The target is a polyketide cyclase / dehydrase and lipid transport protein.

Target sequence: MLNEIKWPEGYLPGTTDNFASNEIIVKGITAKDVFENLIDTSIWTSYYDNASDIEFHNTKGTVLEADTKFAFKTFGFPIEAEIVEFEAPANGNPGRLAWHGWAQGDADHRLDVIHAWLLEDLSEGRVRILTQESQKGKPAKELFESKPDPMNEGHQDWIKGLAATVLASKKK

Starting binder sequence: MKAKFLVLKEGEKPLDFLDPDQPLVAVYREGNFVNLTVLKKEGDILEKHTSIYTEEKLEEFIEKGKEIAES

The predicted pose of the binder on its target:
């Protein structure tokens, strides 16, 4: 039985203006390996093209923590973000990371999202990397109507790049 | 390569219809929701991405899925 990302009321999948689920299963790396690389935002731009201008507001570091508040630019949106879930994989439990993200603006530009991750070790030396995002706002509706949805494509690139980066770090 | 496109019956799972050498685009209901799922296997890597919406978007997801499968 696979673990699931748990969603608060107001962000339930399918009930917001756009929802995407992206998943990859890869052999040869672990949830711990993936989590350690995911929370290190200093390397995000090395493997994911749709994140830039990453800035932490309440710490000097570049590694996400349970109380991190930060900003970054993605898909042309300047996003403010606060970590709302932070659990390193341990003791047979999956890793979990989530942030509430928002872009201020008038009704045509306002965006409100939760972006969540679940990292889970599977049998036979595999890891499950799951990322999901639930979005509210007119920009979210426009992404939903796009062909293809750039968020779905972009987040697939994110998890593939993350997995490839972790795999490369293990190869010697 | 052109993906296989399917609209699944209730209770059917996309993974059961994935051929080893061809991506699958599947539209299916799950409770009161509709899913648009793209699956492909590339060596030992399984990739899946899904859009989810309430069931009134079924026809829109079918059209999107056909376009994805043809691209």
């Amino acid at each position: 039985m696979l673990n699931e990302i748990k969603w608060p009321e107001g962000y339930l999948p399918g009930t917001t203006d756009n929802f995407a689920s992206n998943e990859i299963i890869v052999k040869g790396i672990t949830a711990k390996d993936v989590f350690e690389n995911l929370i290190d935002t200093s390397i995000w731009t090395s493997y994911y093209d749709n994140a830039s201008d990453i800035e932490f507001h309440n710490t000097k570091g570049t590694v996400l923590e349970a109380d991190t508040k930060f900003a970054f630019k993605t898909f042309g949106f300047p996003i403010e973000a606060e970590i709302v879930e932070f659990e390193a994989p341990a003791n047979g439990n999956p890793g979990r990371l989530a942030w509430h993200g928002w872009a201020q603006g008038d009704a045509d530009h306002r965006l409100d999202v939760i972006h969540a991750w679940l990292l889970e070790d599977l049998s036979e030396g595999r890891v499950r990397i799951l990322t999901q995002e639930s979005q509210k706002g007119k920009p979210a509706k426009e992404l939903f109507e796009s062909k293809p949805d750039p968020m779905n494509e972009g987040h697939q690139d994110w998890i593939k790049g993350l997995a490839a980066t972790v795999l490369a770090s293990k190869k010697k | 390569m052109k993906a296989k496109f399917l609209v699944l019956k209730e209770g059917e799972k996309p993974l059961d219809f994935l051929d080893p050498d061809q991506p699958l685009v599947a539209v299916y209901r799950e409770g009161n929701f509709v899913n648009l799922t793209v699956l492909k296997k590339e060596g030992d890597i399984l990739e899946k991405h899904t859009s989810i919406y309430t069931e009134e978007k079924l026809e829109e997801f079918i059209e999107k899925g056909k376009e994805i499968a043809e691209s």

All structures and binding effects here are computed rather than measured, and the predictions may be mistaken.

## Trial 1: p.Glu47Leu

The starting binder is the first reference. Its Glu47, on strand 4, lies against target Ile24 and Lys160 and forms a salt bridge with the lysine. The p.Glu47Leu variant is predicted to keep its affinity, and the reference stays.

Leucine loses the salt bridge but still touches both residues, while binder His49 gains contact with target Asn152. Either the charge pair contributes little or nonpolar contact makes up for it.

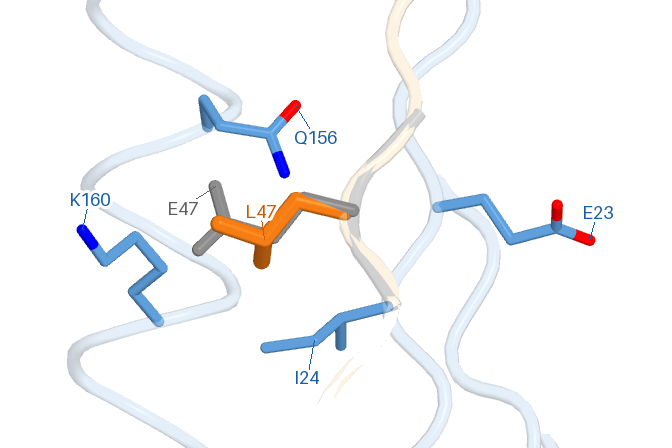
Binder mutation p.Glu47Leu, with the old side chain in gray, the new one in orange, and target Glu23, Ile24, Gln156 and Lys160 in blue. Dashes in these pictures mark polar contacts in a single prediction; only those that persist from model to model count as bonds in the text.

## Trial 2: p.Glu47Ile and p.Glu67Asp

These mutations alter both binder Glu47, beside target Ile24 and Lys160, and Glu67 on helix 1, which forms a salt bridge with target Lys147. Computationally, the binder carrying them binds less favorably than the reference, and neither is kept.

No reliable placement on the target emerges. Since leucine is tolerated at 47, lost charge there is an unlikely cause. Isoleucine's branching near the backbone or aspartate's shorter reach could be responsible.

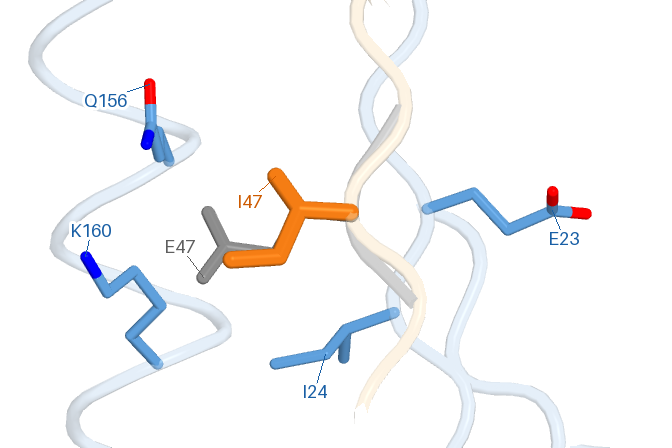
Binder mutation p.Glu47Ile with target Glu23, Ile24, Gln156 and Lys160.

## Trial 3: p.Leu46Ile

Binder Leu46, on strand 4, meets target Ile25 through both a backbone hydrogen bond and its side chain. The prediction for p.Leu46Ile is that binding is flat, so the reference stands.

Isoleucine keeps the hydrogen bond but gives up the packing, and binder His49 gains a hydrogen bond to target Asn152. The side-chain contact at 46 appears dispensable.

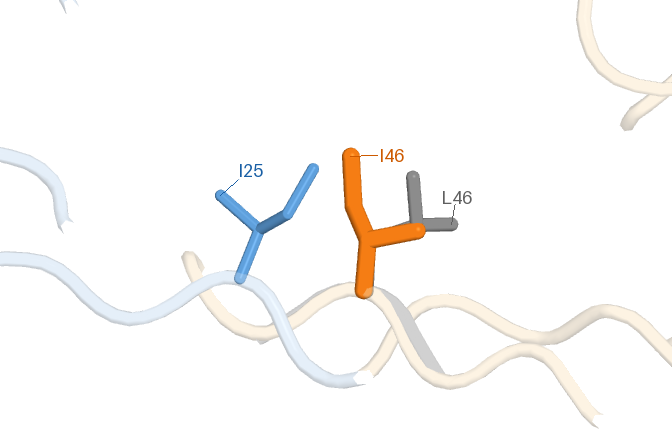
Binder mutation p.Leu46Ile beside target Ile25.

## Trial 4: p.Ser51Val and p.Glu67Lys

Binder Ser51, on strand 4, hydrogen-bonds to target Asn152, while binder Glu67 pairs with target Lys147. With p.Ser51Val and p.Glu67Lys built in, the target is expected to find the binder an essentially unchanged partner. Neither mutation is carried forward.

Val51 only grazes target Asn18, Phe19 and Asn152, and Lys67 puts a positive charge near target Lys147. Binder Ile52 loses contact with target Pro13 and Gly14. Binder His49 now touches and hydrogen-bonds to target Asn152, which may offset these losses.

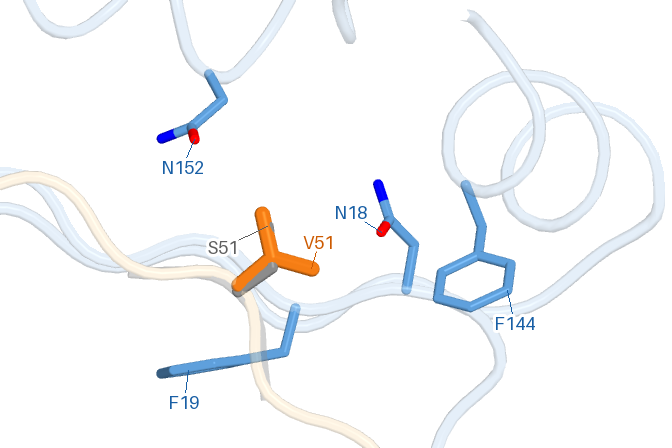
Binder mutation p.Ser51Val among target Asn18, Phe19, Phe144 and Asn152.

## Trial 5: p.Asp44Ala and p.Leu46Arg

Binder Asp44, in the loop before strand 4, brushes target Ile25, the residue with which Leu46 pairs. The variant with p.Asp44Ala and p.Leu46Arg is predicted to lose affinity and is set aside.

Its bound position is too uncertain to assign contacts. A charged arginine may sit poorly beside the nonpolar target Ile25, but removing the loop aspartate could also matter.

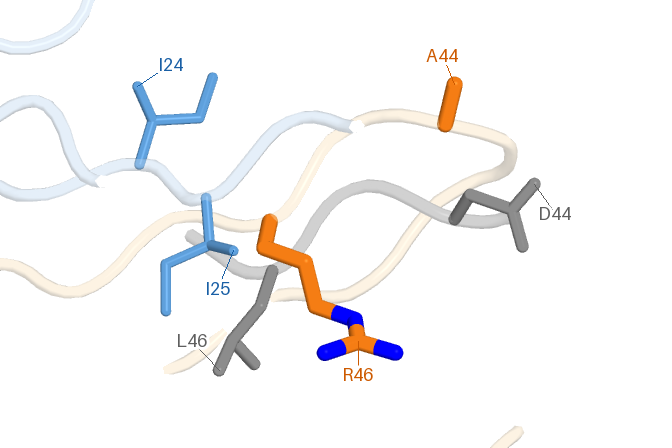
Binder mutations p.Leu46Arg and p.Asp44Ala, laid onto the reference pose, with target Ile24 and Ile25.

## Trial 6: p.Leu46Val and p.Ile52Leu

Both mutations fall on binder strand 4, where Leu46 meets target Ile25 and Ile52 rests against target Pro13, Gly14 and Phe19. In the computation, the double mutant binds comparably to the reference, which is retained.

Val46 keeps only the backbone bond, Leu52 reaches the same residues as before, and binder His49 adds packing and a hydrogen bond with target Asn152. Position 52 seems to accept either aliphatic shape.

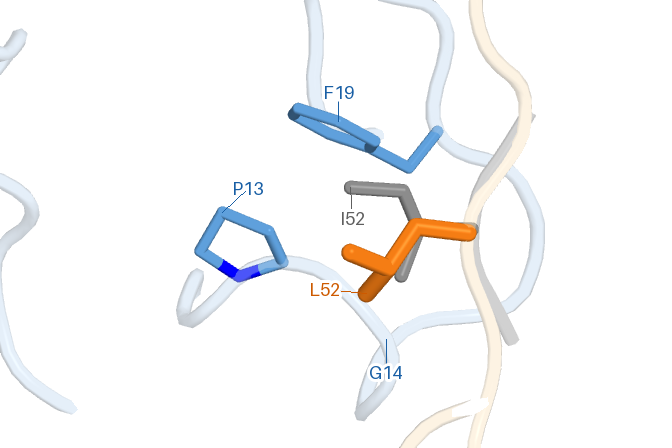
Binder mutation p.Ile52Leu with target Pro13, Gly14 and Phe19.

## Trial 7: p.Thr54Ile

Binder Thr54, in the loop after strand 4, shares a backbone hydrogen bond with target Gly14. The computed call for p.Thr54Ile is that binding is level, and threonine stays.

The bond survives, as it does not need the threonine hydroxyl, and this probably explains the tolerance. Binder Glu47 gains a hydrogen bond to target Gln156, while binder Ile52 and Tyr53 lose touch with target Gly14 and Asp17, respectively.

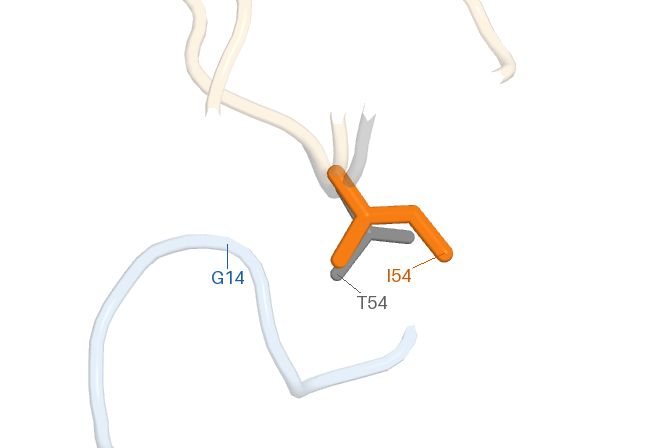
Binder mutation p.Thr54Ile beside target Gly14.

## Trial 8: p.Lys48Gln

Binder Lys48, on strand 4, pairs backbone to backbone with target Glu23. If p.Lys48Gln is introduced, the target is predicted to hold the binder about as tightly as before, leaving the reference in place.

Glutamine preserves the pairing, though binder Tyr53 loses contact with target Asp17. A long, neutral, polar side chain can apparently stand in for lysine in this pose.

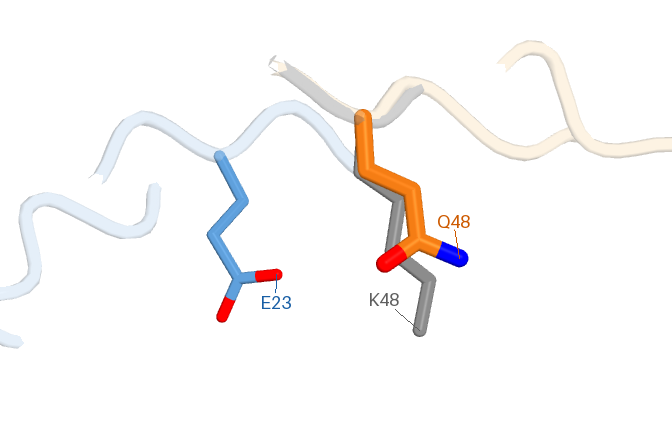
Binder mutation p.Lys48Gln beside target Glu23.

## Trial 9: p.Glu47Arg and p.Thr54Val

Binder Glu47 touches target Ile24 and pairs with target Lys160, and binder Thr54 bonds to the backbone of target Gly14. The variant with p.Glu47Arg and p.Thr54Val suffers a large predicted loss of affinity and is dropped.

The model gives no dependable complex. Charge reversal beside target Lys160 is the likelier cause, since position 54 tolerates the similarly branched isoleucine, but the mutations are not tested separately.

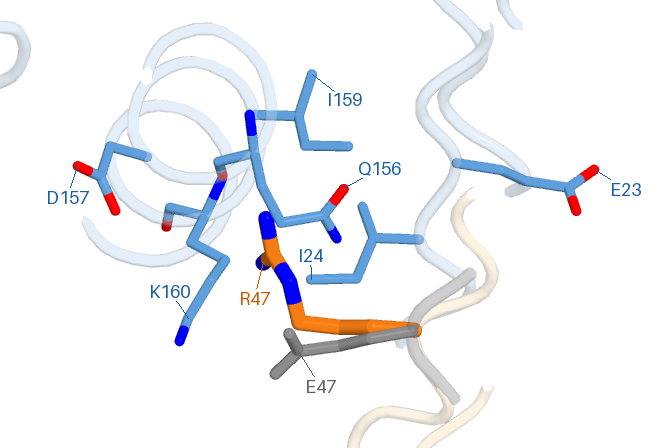
Binder mutation p.Glu47Arg, laid onto the reference pose, near target Ile24, Gln156, Asp157 and Lys160.

## Trial 10: p.Lys48Tyr

This mutation puts an aromatic ring at binder Lys48, whose contact is the backbone bond to target Glu23. Computationally, the binder carrying p.Lys48Tyr compares unfavorably with the reference, so lysine stays.

No trustworthy pose is available to explain the loss. Given that glutamine is tolerated, the position may prefer a flexible polar side chain to a bulky ring.

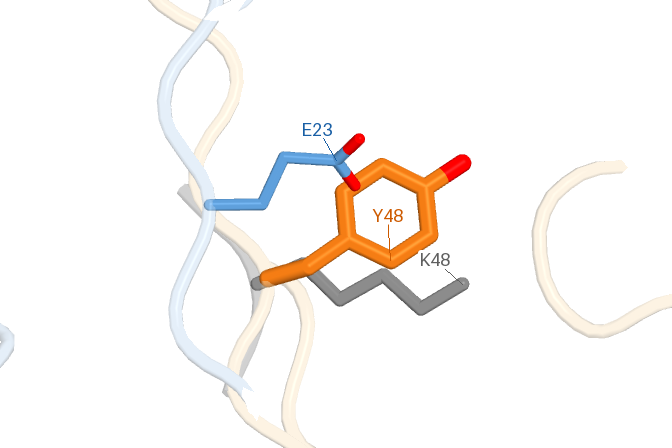
Binder mutation p.Lys48Tyr beside target Glu23.

## Trial 11: p.Glu47Arg and p.Ser51Asp

On binder strand 4, these mutations replace the salt-bridge partner of target Lys160 and the serine that hydrogen-bonds to target Asn152. The prediction for the pair is that binding is sharply down, and the reference is unchanged.

The contacts cannot be resolved. Both variants containing Arg47 fare very poorly, which supports repulsion from target Lys160, although a cost from the new charge at 51 cannot be excluded.

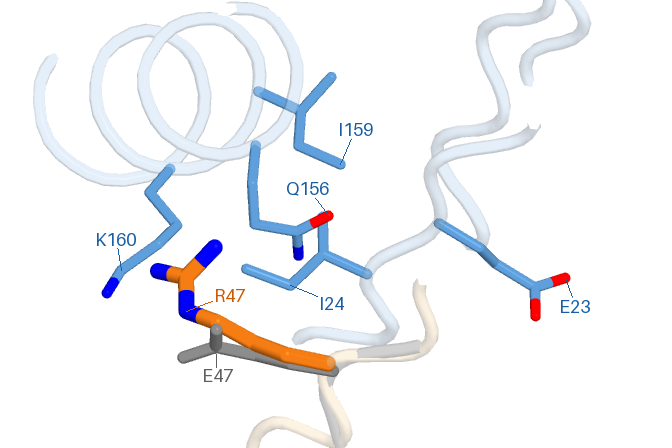
Binder mutation p.Glu47Arg, laid onto the reference pose, near target Glu23, Ile24, Gln156, Ile159 and Lys160.

## Trial 12: p.Leu46Ile and p.Glu67Lys

Binder Leu46 lies against target Ile25, and binder Glu67 forms its salt bridge with target Lys147. With p.Leu46Ile and p.Glu67Lys, the binder is expected to be neither a tighter nor a looser partner, and neither mutation is kept.

Ile46 retains just the backbone bond, and Lys67 faces a like charge. Binder His49 gains a hydrogen bond to target Asn152, and binder Tyr53 leaves target Asp17. This second tolerated reversal at 67 suggests that its salt bridge adds little.

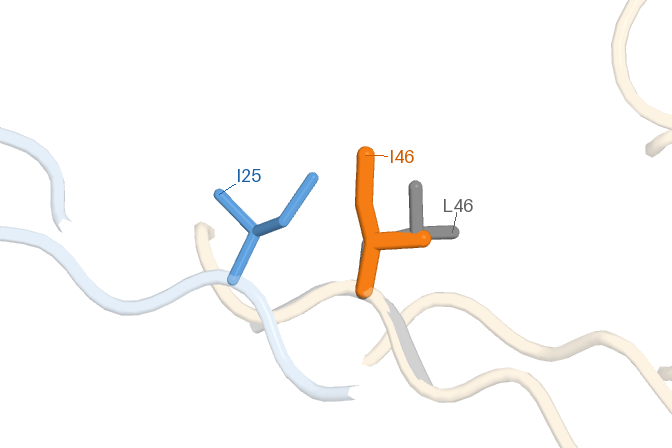
Binder mutation p.Leu46Ile with target Ile25.

## Trial 13: p.Lys40Arg and p.Glu42Asp

Binder Lys40, on strand 3, sits near the like-charged target Lys160, while binder Glu42, in a loop, makes no lasting contact. The variant with p.Lys40Arg and p.Glu42Asp is predicted to gain affinity and becomes the reference.

Both charges are conserved: Arg40 remains near target Lys160, and Asp42 still has no steady partner. Binder Tyr53 loses contact with target Asp17. The contacts do not explain the gain, and neither mutation can be credited alone.

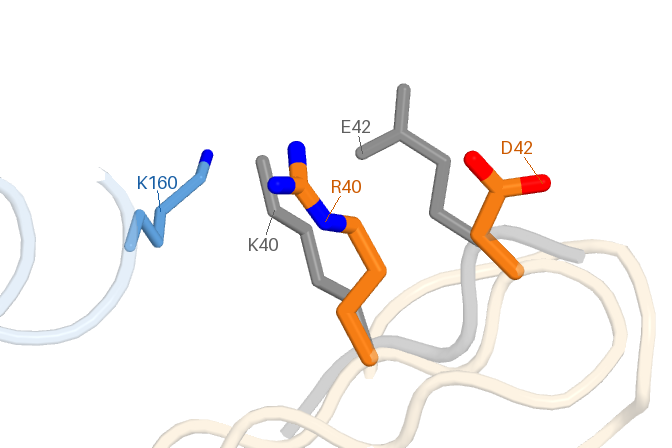
Binder mutations p.Lys40Arg and p.Glu42Asp with target Lys160.

## Trial 14: p.Leu46Phe and p.Glu47Tyr

Aromatic residues replace binder Leu46, paired with target Ile25, and Glu47, which meets target Ile24 and Lys160. Computationally, the binder carrying both binds far more favorably than the reference and takes its place.

The pose shifts. Phe46 loses its hold on target Ile25 and only skims target Ile24 and Gln156, while Tyr47 rests against that glutamine. Target Ile25 now receives a hydrogen bond to its backbone from binder Arg40 and a contact from binder Asp44. Binder Phe33 trades target Thr15 for Phe19, and binder Ile45 and His49 leave target Ile24 and Asn22, respectively.

The gain plausibly comes from this reseating as a whole, with the share due to each ring unknown.

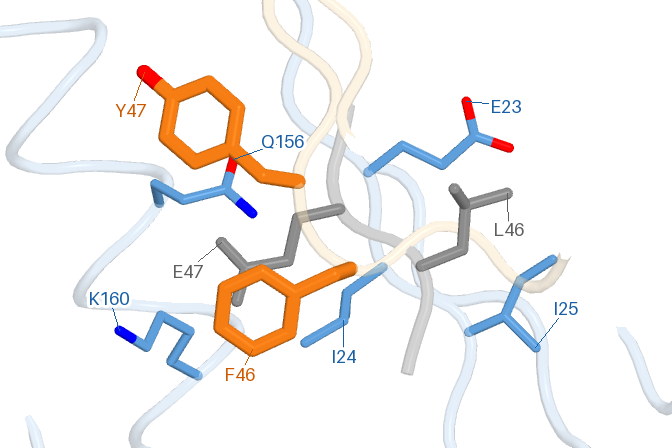
Binder mutations p.Glu47Tyr and p.Leu46Phe with target Glu23, Ile24, Ile25, Gln156 and Lys160.

## Trial 15: p.His49Met

In the new reference, binder His49 on strand 4 lies against Asn152 of a target helix. The computed call for p.His49Met is that binding is up, and this variant becomes the reference.

Methionine touches both target Asn152 and Glu153. Binder Lys57 gains a hydrogen bond to the backbone of target Ser146, although binder Glu60 comes near the like-charged target Glu153. A flexible nonpolar chain probably fits along this helix better than the rigid histidine ring.

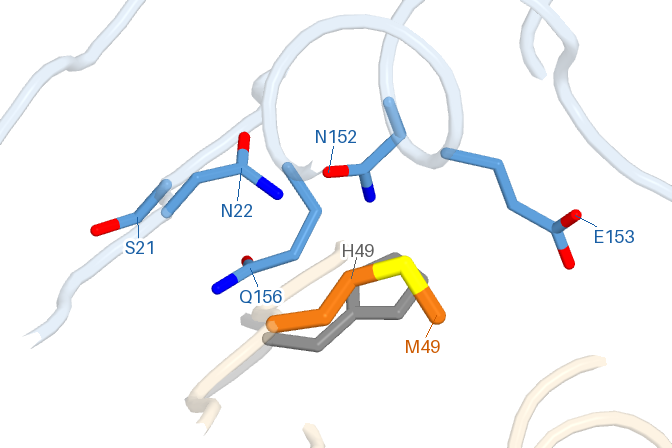
Binder mutation p.His49Met among target Ser21, Asn22, Asn152, Glu153 and Gln156.

## Trial 16: p.Arg40Tyr

Binder Arg40 reaches from strand 3 to hydrogen-bond with the backbone of target Ile25. If p.Arg40Tyr is introduced, the target is predicted to find the binder a far looser partner, so arginine stays.

Tyrosine bonds to target Lys160 instead, and the binder moves. Binder Asp44 loses target Ile25, and binder Phe33 leaves target Pro13 and Phe19 for Thr15. Earlier contacts return between binder Ile45 and target Ile24, and between the backbones of binder residue 46 and target Ile25. Arginine therefore seems to help secure the newer pose.

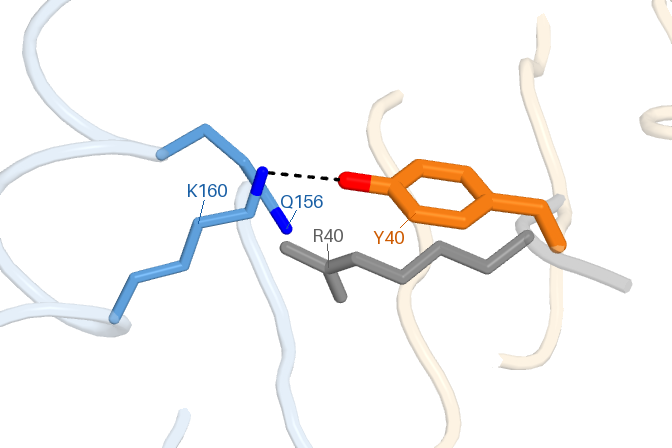
Binder mutation p.Arg40Tyr, with the reference laid onto the new pose, near target Gln156 and Lys160.

## Trial 17: p.Lys48Leu

Binder Lys48 still pairs through its backbone with target Glu23. The p.Lys48Leu variant is predicted to lose a great deal of affinity and is not kept.

The backbone bond persists, but the pose changes. Binder Arg40 releases target Ile25 and ends up near target Lys160, binder Phe33 exchanges target Pro13 and Phe19 for Thr15, and binder Ile45 returns to target Ile24. Lysine's polarity or charge near target Glu23 may support the reference pose, though no side-chain contact shows this.

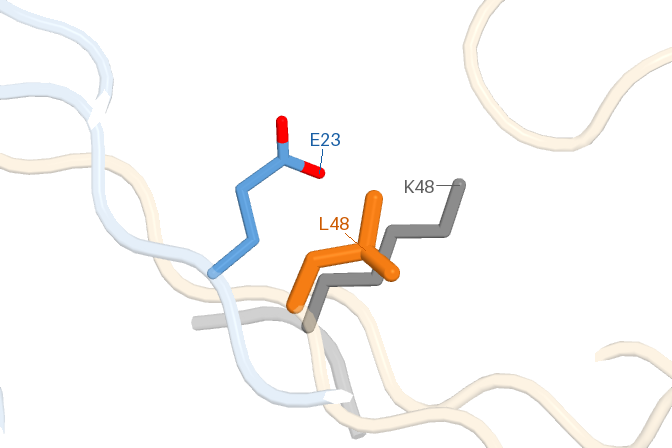
Binder mutation p.Lys48Leu beside target Glu23.

## Trial 18: p.Lys48Glu

This mutation reverses the charge of binder Lys48, the backbone partner of target Glu23. In the computation, the binder carrying p.Lys48Glu binds far less favorably than the reference, which stands.

Glu48 abandons that pairing to touch target Ile24 and form a salt bridge with target Lys160. Binder Asp44 moves from target Ile25 to Lys27, Leu167 and Lys171, while binder Arg40 and Phe33 lose target Ile25 and Gly14, respectively. Repulsion from target Glu23 and attraction to Lys160 may pull the strand out of register, a cost the new salt bridges apparently do not repay.

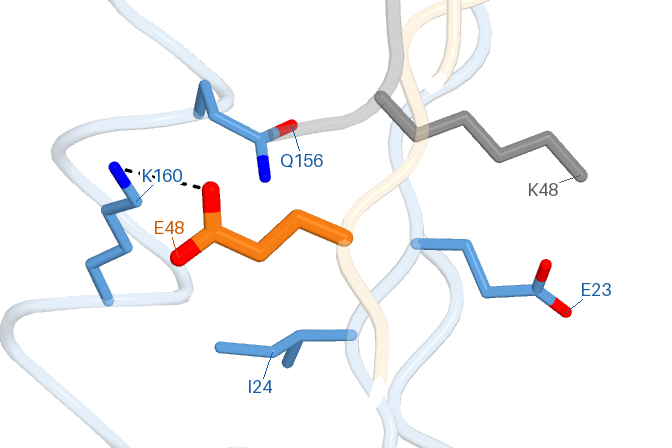
Binder mutation p.Lys48Glu, with the reference laid onto the new pose, near target Glu23, Ile24, Gln156 and Lys160.

## What the predictions favor

The best design comes from trial 15 and carries p.Lys40Arg, p.Glu42Asp, p.Leu46Phe, p.Glu47Tyr and p.His49Met. It is predicted to bind far better than the starting binder, with a confidently modelled interface.

Final binder sequence: MKAKFLVLKEGEKPLDFLDPDQPLVAVYREGNFVNLTVLRKDGDIFYKMTSIYTEEKLEEFIEKGKEIAES

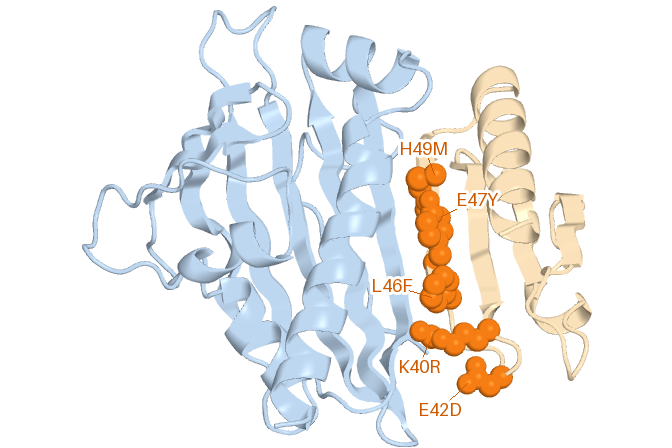
The whole final complex, with the target in pale blue, the binder in pale orange and the side chains that differ from the start as orange spheres.

The predictions favor a binder that extends the target's sheet, with the backbones of binder Ile45, Lys48 and Thr50 bonded to target Ile25, Glu23 and Ser21. At one end, they favor arginine at binder position 40 to reach the backbone of target Ile25, alongside binder Asp44, which forms a salt bridge with target Arg126. At the other, nonpolar binder Phe33 and Ile52 cover the patch around target Phe19, and binder Ile52, Thr54 and Lys57 gather around target Phe144.

Toward the target helix bearing Asn152, Glu153 and Gln156, the favored binder residues are Phe46 and Tyr47, taken as a pair, and a flexible methionine at 49, with Lys64 supplying a salt bridge to target Glu153. Binder position 48 is best left as lysine, glutamine having been tolerated in the starting binder but not tried later. Aliphatic swaps at 46 and 52 bring no predicted gain, and the original salt bridges from 47 and 67 appear expendable.

The predictions argue against tyrosine at binder position 40 and against tyrosine, leucine or glutamate at 48. On the evidence of double mutants, they also disfavor arginine at 47 and, less certainly, at 46. Above all, they favor preserving the final strand register, even where a mutation offers a new hydrogen bond or salt bridge.